# Editing a minibinder against ClpS

The target is the ATP-dependent Clp protease adapter protein ClpS, from Mycobacteriales.

Target sequence: MSSPSAPLATPDVELDVHTLSSENLPWLCIVWDDPVNLMSYVTYVFQTVLGFSKKRATELMMQVHTEGKAVVSSGEKDKVEGDVKKLHTAGLWATMQQAG

Starting binder sequence: GEEEEEEIQERLEEFVEEFREMMYRARRAYDPGDLEDLLREMYRFHDRVVEFAENNEEYSMYYNFLDMMQNRIEYLIDEVERKLRRLR

Predicted starting complex, target first:
């Protein structure tokens, strides 16, 4: 009857999530290697959809090509969900997961 | 809730890894027997992806991903079937 009271009721309920460091880990947007899309198209999408320089977009595209995937965006869940949706609209394989 | 979304995301990542491995095998295999075995695996994989998509229709973000996956599996199957016909 006594054990669950304090941690359930007071600190976590009243605090914003951003004050809990482990639960506030960023979300990650991951793009996967895809045989349908040309490498130059992937680079273009990284520039236009995610705002990377051509140099950085090329590095990320090469990582996707050689390692099978790359993290291309991170941040709050809603931001990353938006990035994933934009990448899907552009025809790229993307998923998201929380860092950790 | 949040745990269910995590499980879906893990499953999608597993599908991508399986597809990538099948694509690699399809492009390196030239023995008709190996290609026939691969085709059976690809049809079973396609069925699993279709079933997963049907069970999760309510998650619109994943619908586009799963639709793209189904189409890519179908293209790979067609590629392997054409390769088999050339080897006969």
């Amino acid at each position: 009857m006594s054990s669950p009271s304090a941690p359930l009721a007071t600190p976590d309920v009243e605090l914003d999530v951003h004050t809990l460091s482990s639960e506030n880990l960023p979300w990650l947007c991951i793009v996967w290697d895809d045989p349908v899309n040309l490498m130059s198209y992937v680079t273009y999408v990284f520039q236009t959809v995610l705002g990377f320089s051509k140099k950085r977009a090329t590095e990320l595209m090469m990582q996707v090509h050689t390692e099978g995937k790359a993290v291309v965006s991170s941040g709050e869940k809603d931001k990353v969900e938006g990035d994933v949706k934009k990448l899907h609209t552009a025809g790229l394989w993307a998923t998201m997961q929380q860092a950790g | 809730g949040e745990e269910e979304e995590e499980e879906i995301q893990e499953r999608l990542e597993e599908f991508v890894e399986e597809f990538r491995e099948m694509m690699y095998r399809a492009r390196r295999a030239y023995d008709p027997g190996d290609l026939e075995d691969l085709l059976r695996e690809m049809y079973r994989f396609h069925d699993r992806v279709v079933e997963f998509a049907e069970n999760n229709e309510e998650y619109s973000m994943y619908y586009n991903f799963l639709d793209m996956m189904q189409n890519r599996i179908e293209y790979l199957i067609d590629e392997v079937e054409r390769k088999l016909r050339r080897l006969r």

All structures and outcomes here are computed rather than measured, so real binding may differ.

## Q to T at position 9, M to L at position 61

How does this candidate stack up against the starting design, our first incumbent, on predicted binding?

Prediction: Ahead of it, and both edits carry forward. On the binder's first helix, T9 rests on target T95, giving up Q9's contact and backbone hydrogen bond with target M96. Binder Y62 picks up that bond. On the third helix, L61 keeps methionine's contact with M96 and also reaches target E81, V84, K85 and H88. Branched leucine may fit this patch better, though neither edit is tested alone.

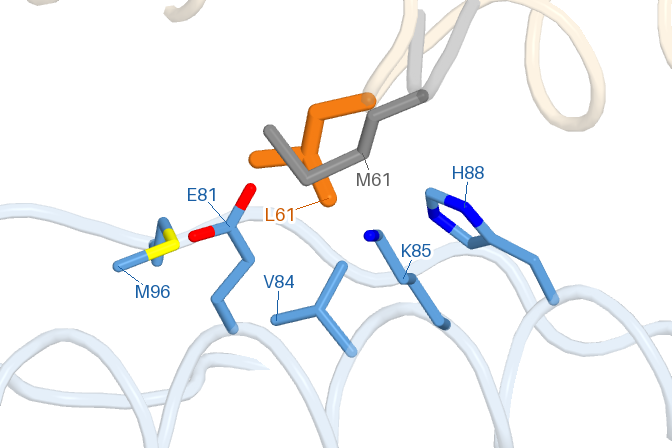
M to L at position 61 beside target E81, V84, K85, H88 and M96, with the old side chain gray, the new one orange and target residues blue. Dashes in these pictures mark polar contacts in a single prediction; the text goes by what most predictions agree on, which may be fewer bonds.

## R to W at position 20

Does tryptophan at position 20 make this a weaker predicted binder?

Prediction: Not weaker; stronger, in fact, and it becomes the incumbent. Binder R20 forms a salt bridge with target D33 and touches P35. W20 lies along the target's D33–P35 loop and hydrogen-bonds to the backbone of D33. Covering the loop with a broad ring seems worth more than the charge pair.

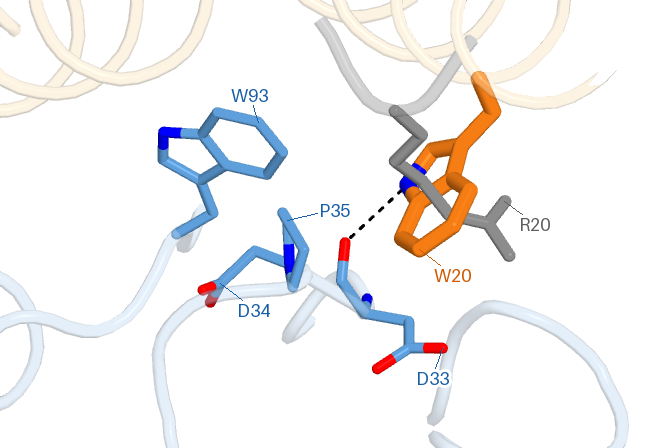
R to W at position 20, with target D33, D34, P35 and W93.

## E to Q at position 13, V to A at position 16, R to F at position 72

Judge this candidate: does predicted binding drop?

Prediction: No, it climbs sharply, and all three edits are kept. Binder Q13 retains the contact with target W32 and adds hydrogen bonds to T95 and Q97, which suit an amide. The smaller A16 still touches target W32 but leaves W93. Binder F72 trades arginine's salt bridge to target D34 and backbone bond to G91 for ring packing against D34, P35, V36 and W93, a largely nonpolar patch.

Meanwhile, binder E17 pairs with target K69, and binder W20 shifts toward target E67, losing its hydrogen bond. No single edit can claim the gain.

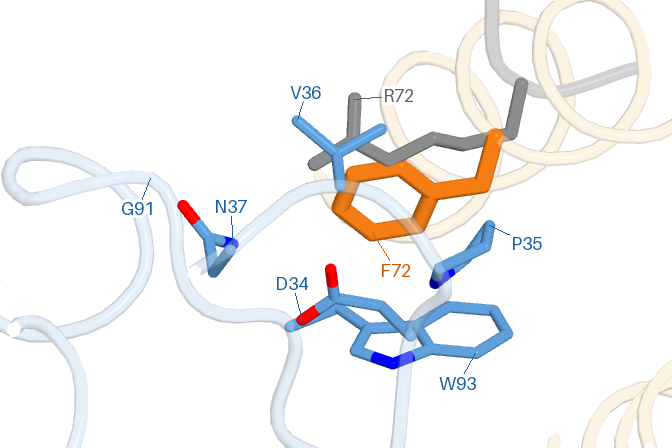
R to F at position 72, with target D34, P35, V36, N37, G91 and W93.

## L to F at position 76

How does the phenylalanine candidate compare with the incumbent on predicted binding?

Prediction: Roughly level, so the incumbent stays. Binder L76 has no lasting contact with the target, whereas F76 reaches target P35. Other binder residues already cover that proline, so another ring may add little.

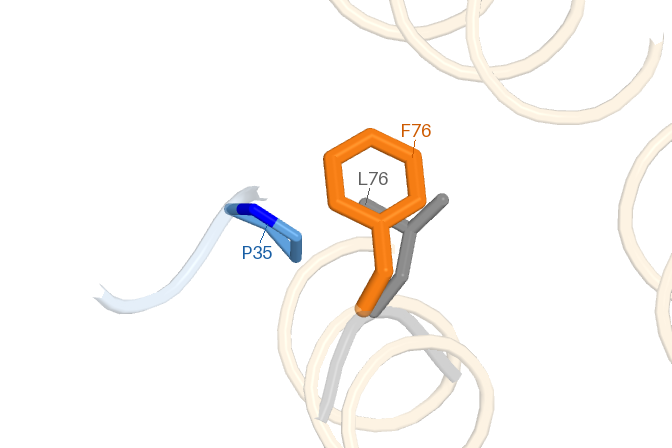
L to F at position 76, with target P35.

## A to M at position 16

Is methionine at position 16 expected to weaken the binder?

Prediction: Not weaker, just equivalent, and A16 remains. Alanine touches target W32, while methionine also reaches W93 and binder W20 regains its hydrogen bond to target D33. However, binder L12 and Q13 lose hold of target T95, so gains and losses may cancel.

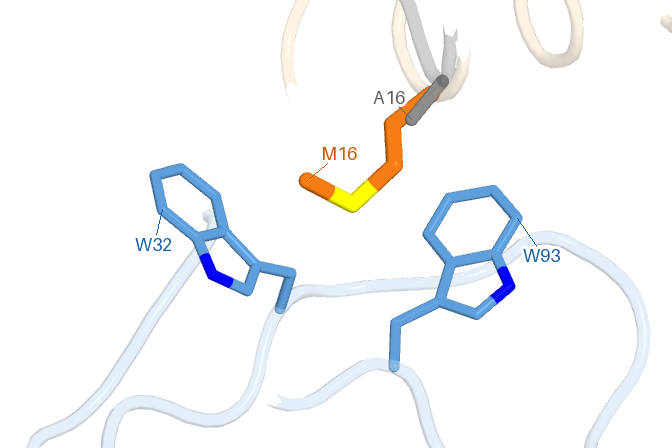
A to M at position 16, with target W32 and W93 and the old binder laid onto the new pose.

## A to E at position 16, Y to F at position 75

Judge this pair: does modelled binding fall?

Prediction: Yes, steeply, and both are discarded. The candidate has no reliable placement on the target, so its contacts cannot be read. In the incumbent, binder A16 sits against target W32, and binder Y75 against target P35 and V36. Burying a charge beside tryptophan is plausibly costlier than removing a hydroxyl, but the edits are not separated.

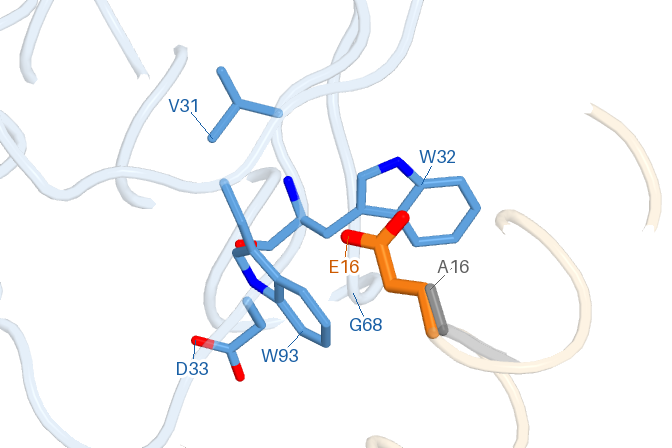
A to E at position 16, laid onto the earlier design's pose, with target V31, W32, D33, G68 and W93.

## L to E at position 12, E to T at position 17, F to L at position 65

Where does this candidate stand against the incumbent on predicted binding?

Prediction: Far behind it, and none of the edits is kept. Binder L12 rests on target T95, which E12 only grazes. T17 loses glutamate's salt bridge to target K69 and most of its contact with W32. Binder F65 spans target W32, W93, A94 and T95, whereas L65 meets just H88 and W93. Each edit thins the coverage of the target's strands, so any could contribute.

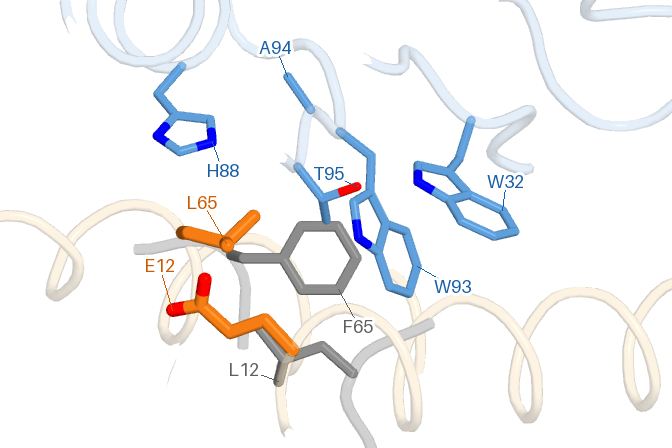
F to L at position 65 and L to E at position 12, with target W32, H88, W93, A94 and T95.

## F to H at position 65

Does histidine at position 65 make for a weaker predicted binder?

Prediction: Yes, much weaker, so F65 stays. Binder H65 touches and hydrogen-bonds to target H88, abandoning phenylalanine's contacts with W32, W93, A94 and T95. This lone edit suggests that the site needs a large hydrophobic side chain, for which a polar ring is no substitute.

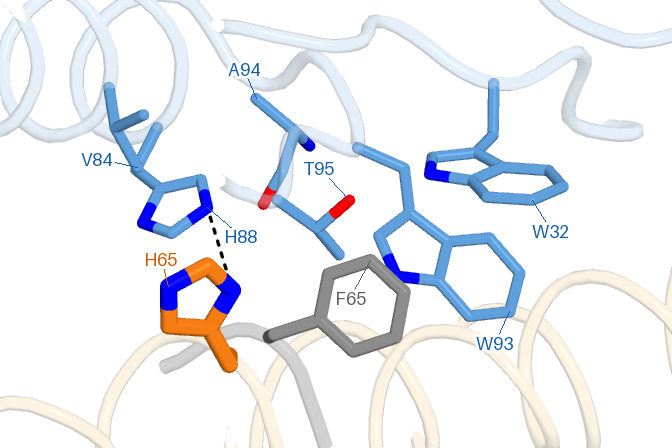
F to H at position 65, with target W32, V84, H88, W93, A94 and T95.

## E to T at position 2

Judge the threonine candidate: does computed binding drop?

Prediction: No, it holds steady, and the incumbent stands. Binder E2, at the start of the first helix, lies near the like charge of target E23. T2 removes that pairing and makes no stable contact. Any repulsion is probably mild at this peripheral spot.

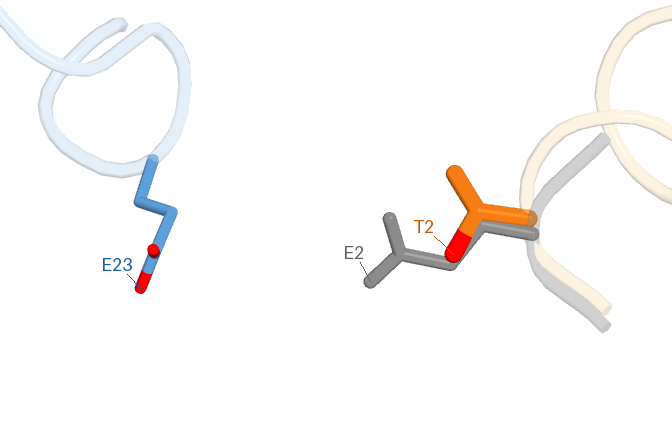
E to T at position 2, with target E23.

## M to K at position 68, F to Q at position 72

How does this pair stack up against the incumbent on expected binding?

Prediction: Far behind it, and both are dropped. Binder M68 nestles against target H88, G91, L92 and W93. K68 forms a salt bridge with target D34 and a backbone bond to G91, but of the old packing keeps only W93. Binder Q72 still meets target P35, V36 and W93 but leaves D34. The new polar bonds apparently cannot repay the hydrophobic surface these edits remove together.

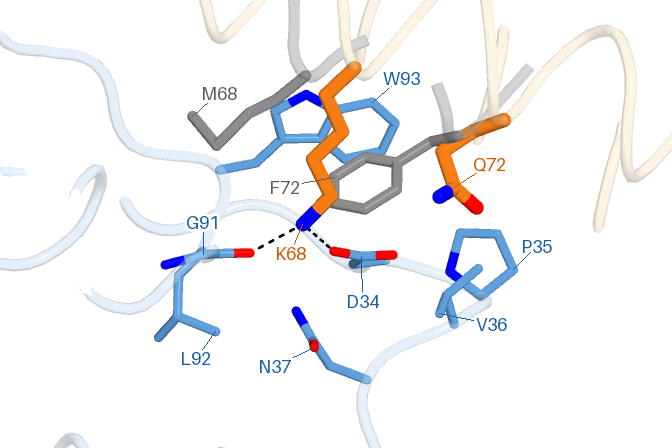
F to Q at position 72 and M to K at position 68, with target D34, P35, V36, G91, L92 and W93.

## L to R at position 61, F to M at position 72

Are these edits predicted to weaken the binder?

Prediction: Yes, greatly, so neither is adopted. No trustworthy pose emerges, leaving only the incumbent's contacts as clues. Arginine would put a positive charge where binder L61 meets target V84, K85 and M96. Methionine would remove the ring that binder F72 lays over target P35, V36 and W93. Either could be responsible.

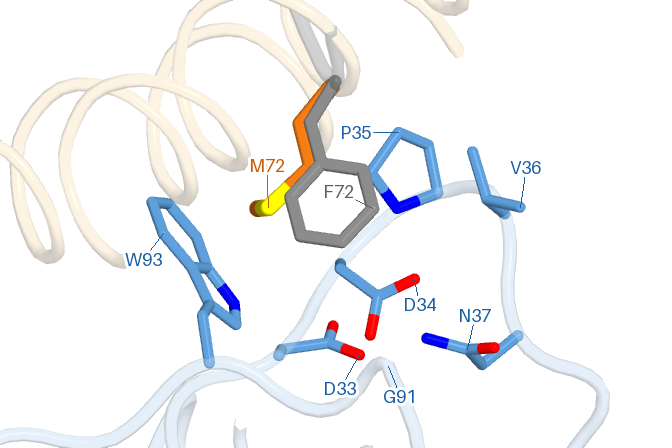
F to M at position 72, laid onto the earlier design's pose, with target D34, P35, V36, G91 and W93.

## Y to H at position 75

Judge the histidine candidate: does predicted binding slip?

Prediction: No, it holds steady, and Y75 is retained. Binder H75 lies against target P35 and V36 just as tyrosine does. This site seems to tolerate a smaller, polar ring.

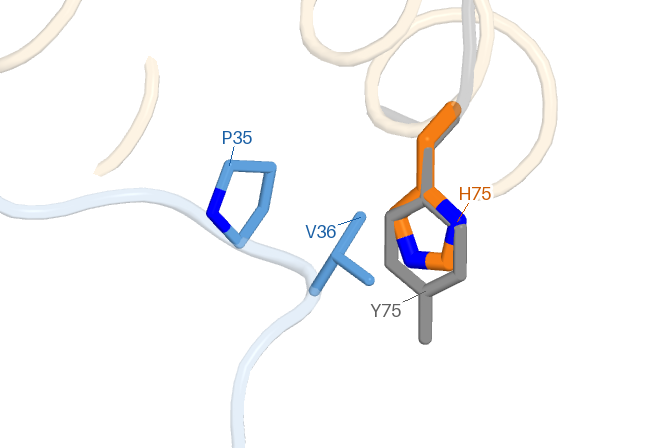
Y to H at position 75, with target P35 and V36.

## M to S at position 23, L to M at position 76

How does this candidate fare against the incumbent on modelled binding?

Prediction: Far behind it, and neither edit survives. Binder M23 covers target D33, D34 and P35, which the short S23 no longer holds. Binder M76 gains a contact with target P35 that leucine lacks. Since phenylalanine at position 76 makes that contact harmlessly, losing M23 is the likelier cause.

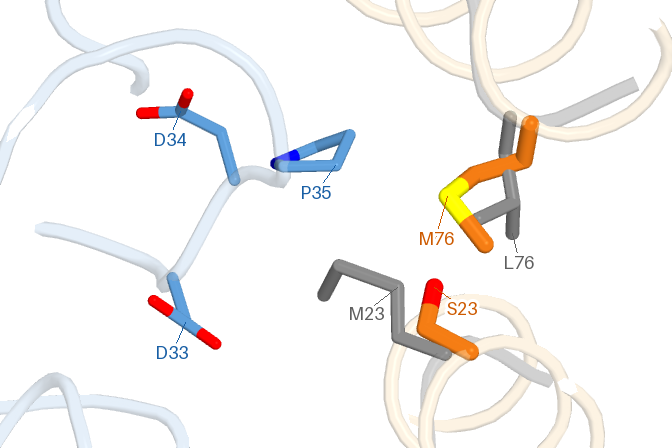
M to S at position 23 and L to M at position 76, with target D33, D34 and P35.

## M to G at position 69

Does glycine at position 69 make this a weaker predicted binder?

Prediction: Not weaker; stronger, and it takes over as incumbent. Binder M69 presses on target W93, which G69 scarcely brushes. Binder F65 gains a backbone hydrogen bond with target W93 while leaving W32, and binder L61 gains target H88. Glycine usually destabilizes helices, but removing bulk here may let this helix settle better against the target.

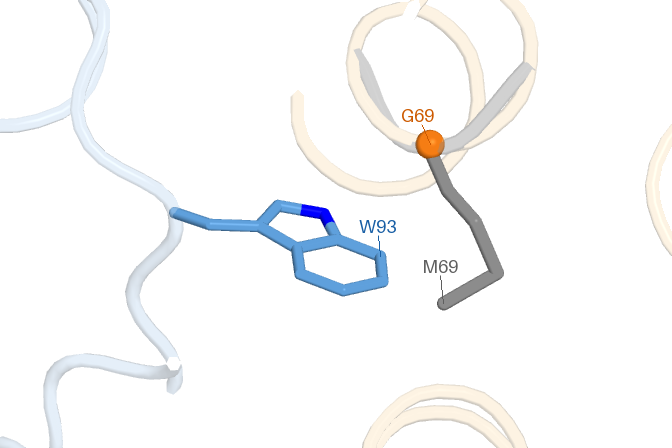
M to G at position 69, with target W93.

## S to P at position 60, N to T at position 64, Y to V at position 75

Judge this trio: does expected binding drop?

Prediction: No, it holds steady, and the incumbent is unchanged. Neither serine nor proline at binder position 60 engages the target. Binder T64 keeps asparagine's contact with target H88, and binder V75 keeps tyrosine's with target P35 and V36. Position 75 appears not to need a ring at all.

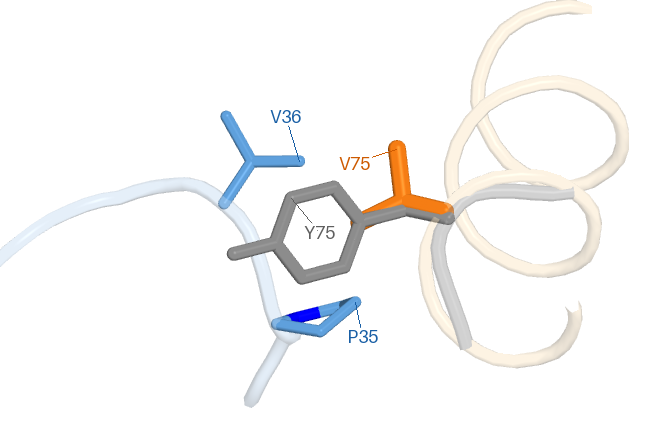
Y to V at position 75, with target P35 and V36.

## M to L at position 22, N to T at position 64

How does this pair measure up to the incumbent on predicted binding?

Prediction: Roughly level, so neither carries forward. Binder position 22 makes no persistent target contact as methionine or leucine. Binder T64 again touches target H88 as N64 does, suggesting that either small polar residue serves.

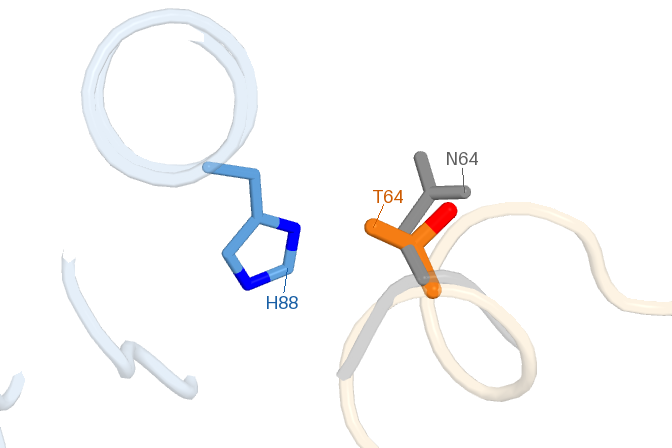
N to T at position 64, with target H88.

## Y to L at position 62

Is leucine at position 62 expected to weaken the binder?

Prediction: Not weaker, just equivalent, and Y62 stays. In the incumbent, binder Y62 no longer holds the target steadily, and neither does L62. Other contacts shuffle without evident net effect: binder L61 swaps target M96 for K85, binder F65 regains target W32, and binder E5 and L12 lose target K77 and T95.

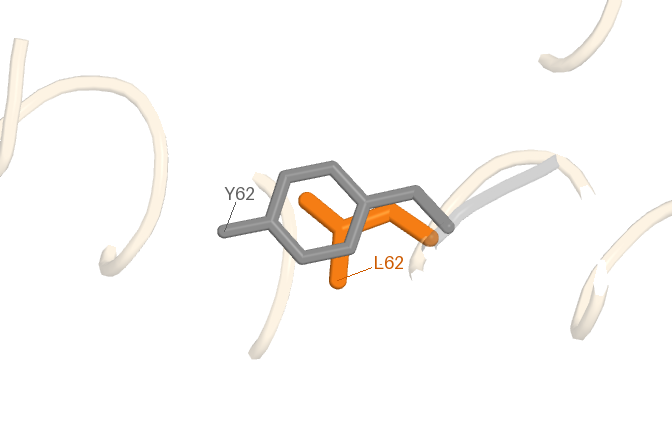
Y to L at position 62, with no target residue close enough to be drawn.

## The best design and what ClpS wants

The best design carries T9, Q13, A16, W20, L61, G69 and F72. Its predicted binding is far better than the starting design's, with a confidently modelled interface.

Final binder sequence: GEEEEEEITERLQEFAEEFWEMMYRARRAYDPGDLEDLLREMYRFHDRVVEFAENNEEYSLYYNFLDMGQNFIEYLIDEVERKLRRLR

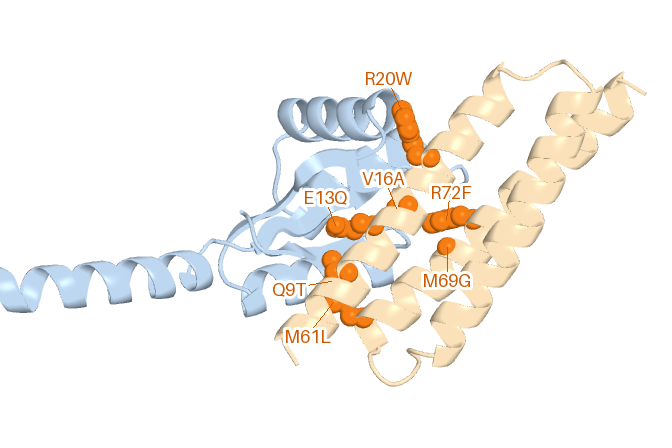
The whole final complex, with the target pale blue, the binder pale orange and side chains that differ from the start as orange spheres.

The predictions favor hydrophobic coverage of the target's W93–T95 strand and D33–V36 loop. Phenylalanine at binder position 65 and tryptophan at position 20 have direct support from single edits, as does making room beside target W93 with glycine at position 69. Grouped edits also point to nonpolar side chains at binder positions 23, 61 and 68, and an aromatic ring at 72. Binder position 16 accepts alanine or methionine against target W32. Alongside this core, the favored design pairs binder Q13 with target T95 and Q97, and binder E17 with target K69. Binder positions 2, 22, 60, 62, 64, 75 and 76 tolerate the substitutions tried.

The predictions argue against a polar ring at binder position 65 and, less directly, against shortening M23 or placing charges at positions 12, 16, 61 and 68. Above all, they discourage giving up hydrophobic packing in the core for a new hydrogen bond or salt bridge.